# Shaping a minibinder against invasion protein IalB

The target is invasion protein IalB from Nitrospirillum, possibly a single domain of it. Its binding site combines a greasy, largely helical stretch near the N terminus with loops rich in acidic residues and glycine.

Target sequence: MRVPLAVLALLTATPAMAAASPQWIANGDKAGIAYDGAGEFSDMALTCEEGPLTLWLEADCGGADTCPVALIVDGRSVPLGLGRYQPDGMGGILVPMEGRARAIDRLAKAHHLRLRVGRTLTSERATAGLEAAIGALRAACPGAQHPTPTA

Starting minibinder: NRALVLEAIRLERALIRLAIKIRYLKNKLAKAGGEKAEKLRRQIAETERQFEETLREYEAVMRALAQ

Predicted complex (target, then binder):
Amino acid sequence: MRVPLAVLALLTATPAMAAASPQWIANGDKAGIAYDGAGEFSDMALTCEEGPLTLWLEADCGGADTCPVALIVDGRSVPLGLGRYQPDGMGGILVPMEGRARAIDRLAKAHHLRLRVGRTLTSERATAGLEAAIGALRAACPGAQHPTPTA
Amino acid sequence: NRALVLEAIRLERALIRLAIKIRYLKNKLAKAGGEKAEKLRRQIAETERQFEETLREYEAVMRALAQ
Repeated sequence: MRVPLAVLALLTATPAMAAASPQWIANGDKAGIAYDGAGEFSDMALTCEEGPLTLWLEADCGGADTCPVALIVDGRSVPLGLGRYQPDGMGGILVPMEGRARAIDRLAKAHHLRLRVGRTLTSERATAGLEAAIGALRAACPGAQHPTPTA
Repeated sequence: NRALVLEAIRLERALIRLAIKIRYLKNKLAKAGGEKAEKLRRQIAETERQFEETLREYEAVMRALAQ
């Protein structure tokens, strides 16, 4: 009870966020949104650090274990199937992204990006630096590359 | 000053993640019994302690920013 109220108050009255601008960065086998000078990703990130290509979202499934996830790219829905809420570590939703080269293509070229997480539509996500960060990720993560033309 | 702003953002995001985790664990507890319920109660208590400590840090940073 008290914990949710404190979180809501912080979200509605935080002038600190006005002094930083989020953008996409790449950091080895990770690409995601970070505040300028911040040491960690926020909102969303794509990574193959643990092997299979995975999208992480700073969100939850409303208390459930799983929920449907879609990218909303320039007003168009790109369904990603079920994401799984993981409470440990950073927390958040993990969405498998292996074999989703077309979804990654759409993401990389987004000018306006939102997420549908279960029944919730998120606010707009930063897209500054997005194409370059995804390009760097693809160089580091085989599962994020397009299928080989000769295969 | 910029460092304090970034710290405040980091702490605010940590508070949100902890609140979400507490809600998730309480939902699991509502459906659990016996030993599983006791493990969940311990996890909730630990996560609530982490939330309170993080909140104190956040409040200190916000006081520093207000100067």

The 67-residue binder meets this site mainly through its first helix. All the structures and binding outcomes here come from computation, and none is measured. Each step mutates the best design so far.

## The middle of the first helix and the acidic loop

Does the binder hold on more tightly with V to T at position 5, A to F at 19, I to N at 20 and R to L at 23? Originally, V5 touches target A16 and A19, binder A19 meets target V7, I20 rests on target D60 and Y85, and R23 forms a salt bridge with that D60.

Seemingly yes: predicted binding improves, and all four mutations carry forward. T5 keeps target A16, F19 reaches target V3 and L8, N20 hydrogen-bonds to target D60, and L23 lies against target G62 and G63. Better hydrophobic coverage may help, but no mutation can be credited alone.

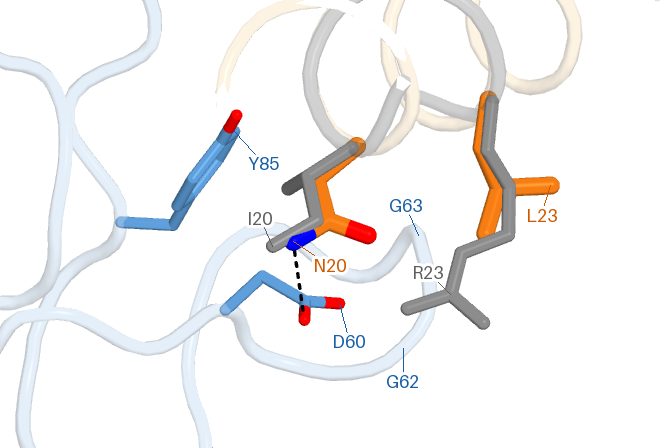
R to L at position 23 and I to N at 20, with old side chains gray, new ones orange, and target D60, G62, G63 and Y85 blue. The close-ups each come from a single predicted structure, whose polar contacts are dashed; only those that persist from model to model count as bonds in the text.

Does N to F at position 20, replacing the amide that hydrogen-bonds to target D60, cost us anything in binding?

Yes, much of the predicted binding is lost, and the binder has no reliable placement. With L23 nearby, the mutation may leave target D60 without a polar partner, or the ring may be crowded in this design.

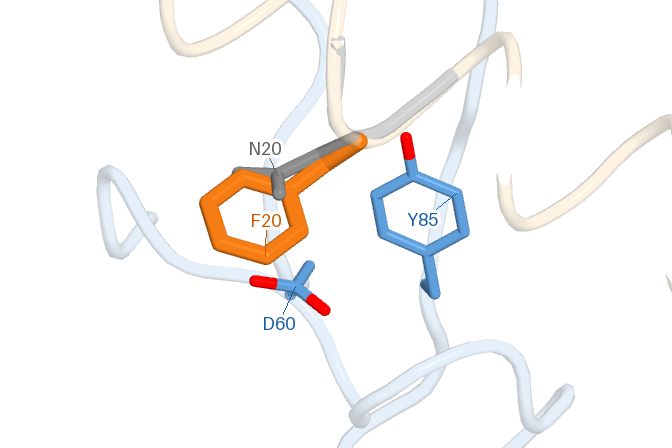
N to F at position 20, overlaid on the earlier pose beside target D60 and Y85.

Is the variant with K to Y at position 28 going to bind worse? The lysine forms a salt bridge with target D65.

Yes, it is predicted to bind far worse, and no dependable complex emerges. Tyrosine cannot supply a positive charge, which suggests that this charge pair matters.

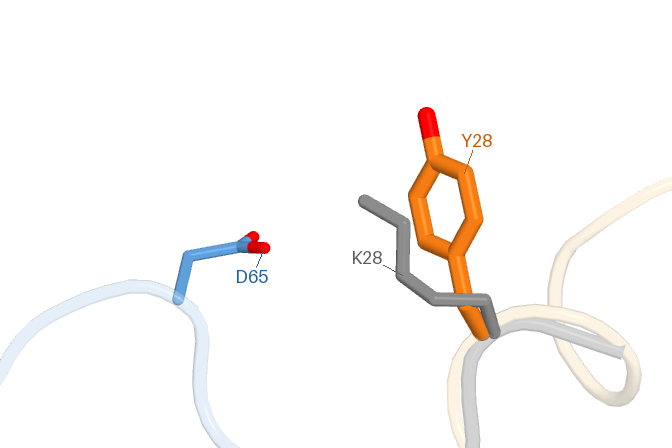
K to Y at position 28, overlaid on the earlier pose beside target D65.

Does the binder retain less affinity with T to F at position 5 and N to W at 20? T5 touches target A16, while N20 hydrogen-bonds to target D60.

Yes, its computed affinity is far lower, and its placement is uncertain. Another ring in place of the amide may again be the problem, although F5 could share the blame.

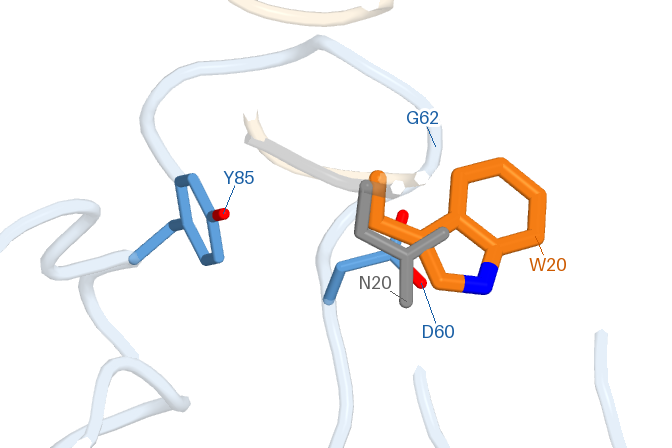
N to W at position 20, overlaid on the earlier pose near target D60, G62 and Y85.

So if we introduce L to R at position 23, where leucine lies against target G62 and G63, does binding go down?

No, predicted binding goes up sharply, and the restored arginine stays. It keeps contact with target G62 and regains the salt bridge to target D60, while N20 loses its hydrogen bond there. A full positive charge probably suits this carboxylate better than an amide alone. The earlier group of mutations may thus have gained despite its leucine.

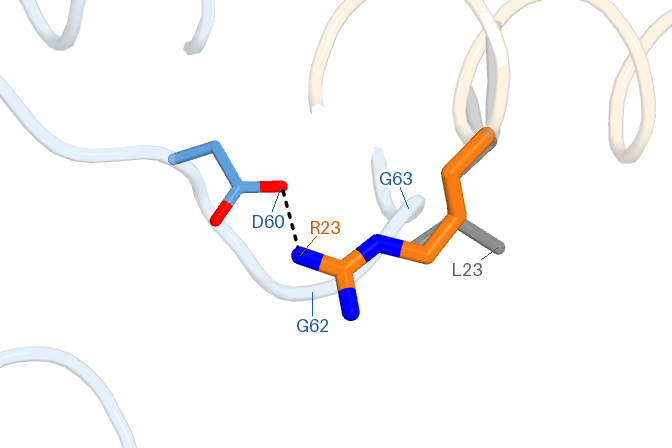
L to R at position 23, with target D60, G62 and G63.

## The first helix along the hydrophobic stretch

Does E to W at position 12 tighten the binder's hold? The glutamate touches target L11 and M17 and hydrogen-bonds to target T14.

Seemingly not; the modelled grip stays similar, so E12 remains. Tryptophan hydrogen-bonds to the backbone of target L10, and binder I16 gains target L11, but binder L6 and I9 lose target G37 and A16 respectively. These shifts may cancel out.

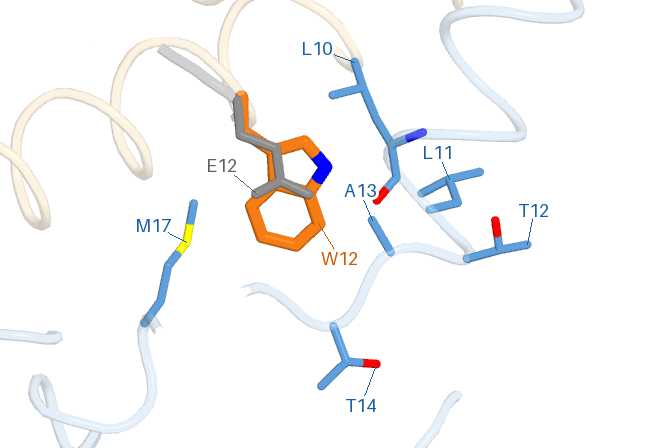
E to W at position 12, with target L10, L11, T14 and M17.

Does E to I at position 12, replacing that same partner of target T14, cost us any binding?

There is no predicted cost, but no gain worth keeping. Isoleucine makes no lasting target contact, and binder I9 loses target M17. The glutamate's contacts therefore appear dispensable.

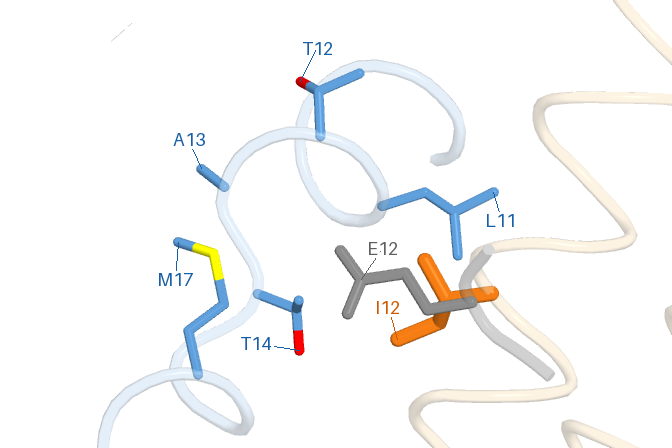
E to I at position 12, with target L11, T14 and M17.

Will the binder do worse with I to L at position 9 and R to N at 13? I9 sits against target A16, M17 and Y35. R13 forms salt bridges with target E40 and E58, hydrogen-bonds to the backbone of target F41 and touches target S42.

Yes, predicted binding is far worse, with no convincing bound arrangement. Short, neutral asparagine is unlikely to sustain the arginine's network, though the altered branching at position 9 may also hurt.

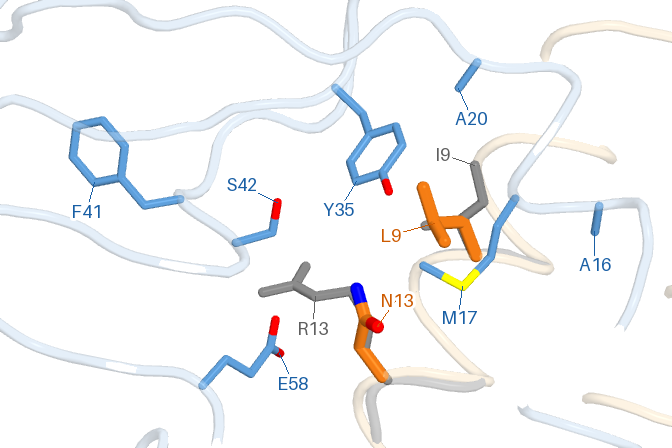
R to N at position 13 and I to L at 9, overlaid on the earlier pose near target M17, Y35, F41, S42 and E58.

Does the binder retain less affinity with I to Q at position 16 and R to N at 17? I16 currently has no stable partner, and R17 leans on target M90.

Yes, it is expected to retain far less, and it cannot be placed reliably. The sparse contacts do not explain so large a drop. Asparagine's poor fit to helices is one possibility, but neither mutation is tested alone.

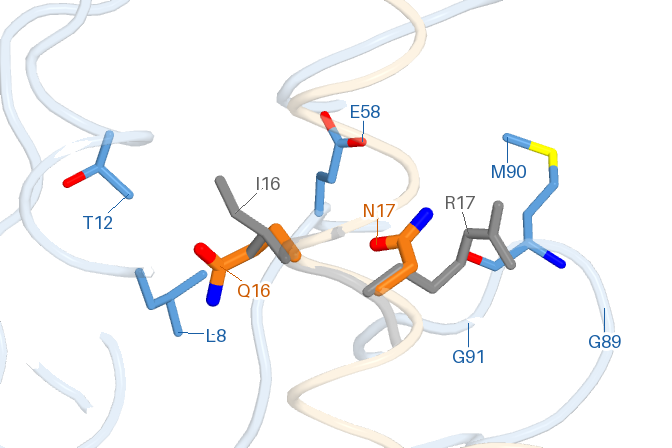
R to N at position 17 and I to Q at 16, overlaid on the earlier pose near target L8, T12, E58 and M90.

If we introduce E to D at position 12, shortening the side chain that meets target L11, T14 and M17, does binding go down?

No, computed binding holds steady, and E12 stays. Aspartate still touches target L11 and T14. Binder R13 loses its salt bridge to target E40, suggesting that this one link in its network can be spared.

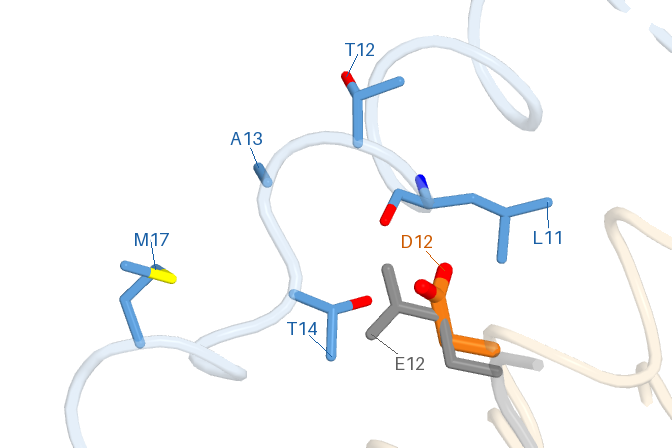
E to D at position 12, with target L11, T14 and M17.

## Between the target's helix and its loops

Does N to Y at position 20 give a tighter hold? The asparagine now rests against target D60 without a hydrogen bond.

Seemingly not; the predicted grip is similar, and N20 remains. Tyrosine contacts target A59, D60 and Y85. Unlike the earlier rings it is tolerated, perhaps because binder R23 now pairs with the aspartate, though its own hydroxyl could also matter.

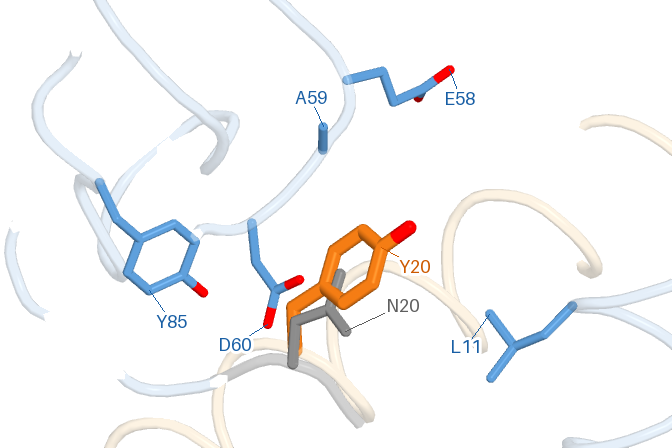
N to Y at position 20, with target A59, D60 and Y85.

Do R to M at position 10 and I to R at 16 cost us anything? R10 only grazes target E40, and I16 lacks a consistent contact.

No, the design gains predicted binding, and both mutations carry forward. M10 settles against target Y35 and A38, while R16 lies along target L11 and hydrogen-bonds to its backbone. Flexible, nonpolar methionine suits a ring and a methyl group, and arginine offers both a long stem and a hydrogen-bonding tip. Either or both could explain the gain.

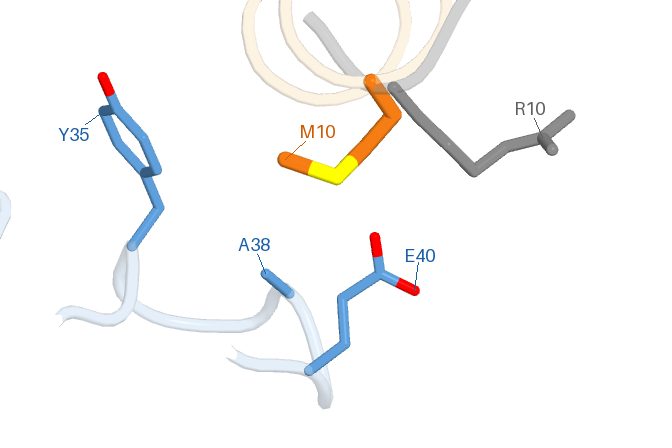
R to M at position 10, with target Y35, A38 and E40.

Is a variant with F to A at position 19 and N to F at 20 going to bind worse? F19 covers target V3 and L8, and N20 touches target D60.

No, it is predicted to bind about equally, and it is not adopted. The alanine only brushes target V3, but F20 meets target A59, D60 and Y85, and binder R16 gains a salt bridge to target E58. These gains may offset the lost packing. Phenylalanine at 20 is now tolerated, possibly because R23 is back or its neighbor at 19 is smaller.

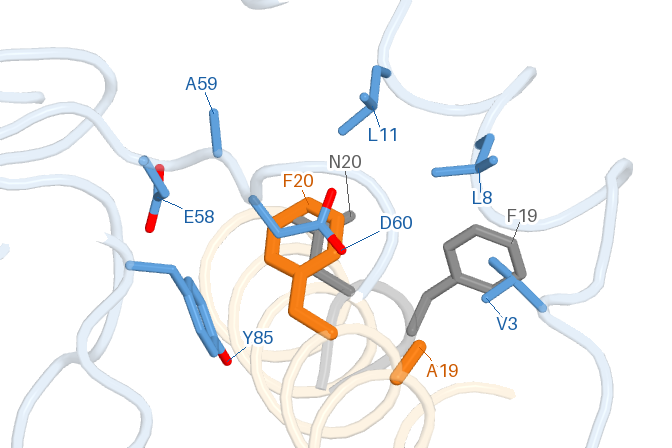
N to F at position 20 and F to A at 19, with target V3, L8, A59, D60 and Y85.

Do E to G at position 12 and R to M at 13 leave less affinity than the best design so far has? E12 now only skims target L11, T14 and P15, while R13 engages target E40, F41, S42 and E58.

Yes, modelled affinity is far lower. G12 has no stable contact. M13 still touches target S42 and E58, but both salt bridges and the backbone hydrogen bond are gone. Losing those is a likely cause, although glycine may also loosen the helix.

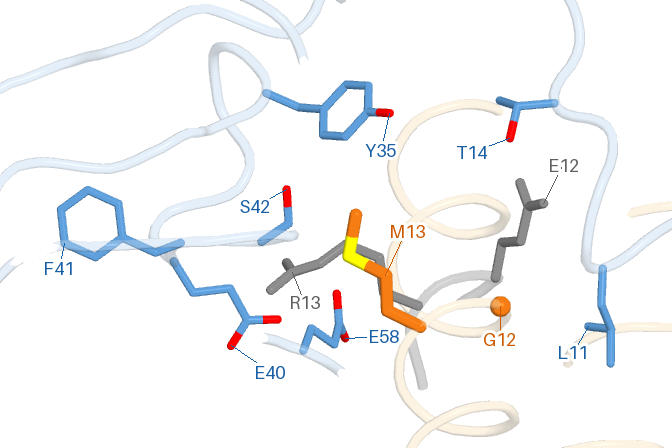
R to M at position 13 and E to G at 12, with target L11, T14, E40, F41, S42 and E58.

## Contacts with the target's N-terminal segment

If we introduce T to V at position 5 and E to D at 52, does binding go down? T5 now touches target M17, and E52, on the second helix, touches target M1.

No, predicted binding holds steady, and neither mutation is kept. V5 meets target A16, while the shorter D52 scarcely reaches target M1. These modest changes in side chain probably alter only minor contacts.

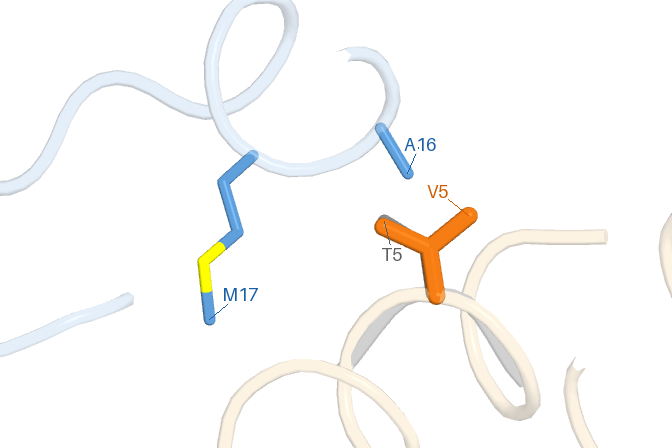
T to V at position 5, with target A16 and M17.

Does E to S at position 12 tighten the hold, where glutamate makes glancing contact with target L11, T14 and P15?

Seemingly not; the computed grip stays similar, and E12 is retained. Serine only grazes target L10, consistent with this position contributing little.

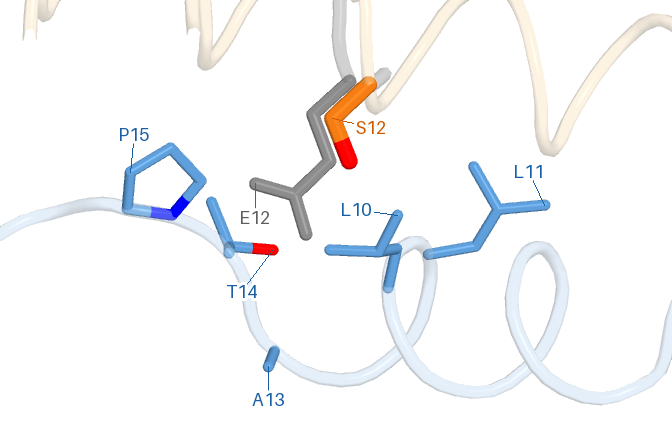
E to S at position 12, with target L10, L11, T14 and P15.

## The whole interface

The best design overall carries V to T at position 5, R to M at 10, I to R at 16, A to F at 19 and I to N at 20. It is predicted to bind far better than the start, with a confidently modelled interface.

Final sequence: NRALTLEAIMLERALRRLFNKIRYLKNKLAKAGGEKAEKLRRQIAETERQFEETLREYEAVMRALAQ

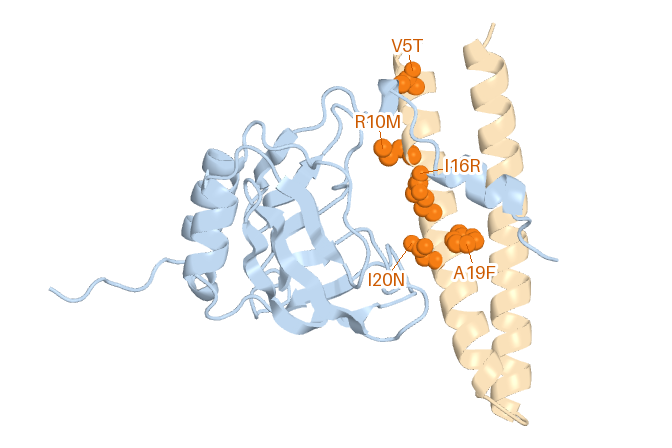
The final complex, with the target pale blue, the binder pale orange, and side chains that differ from the start as orange spheres.

What does this target want from a binder?

The predictions favor a helix that presents long, positive side chains to the acidic loops. Single mutations support R23 against target D60 and K28 against target D65, while paired mutations point to R13 against target E58 and its surroundings. Binder K21 and Y24 also engage these loops, though neither is tested.

The favored design adds nonpolar contact, with L6, I9 and M10 around target Y35, and L15, R16, F19, F51 and L55 along the target's greasy N-terminal stretch. M10 and R16 are supported only as a pair, and F19 can be given up when position 20 gains a ring. Position 12 accepts varied side chains without benefit.

The predictions discourage removing the positive charges at 13, 23 and 28, or installing Q16 and N17 together. They also disfavor an aromatic residue at 20 in designs that lack R23 to partner target D60.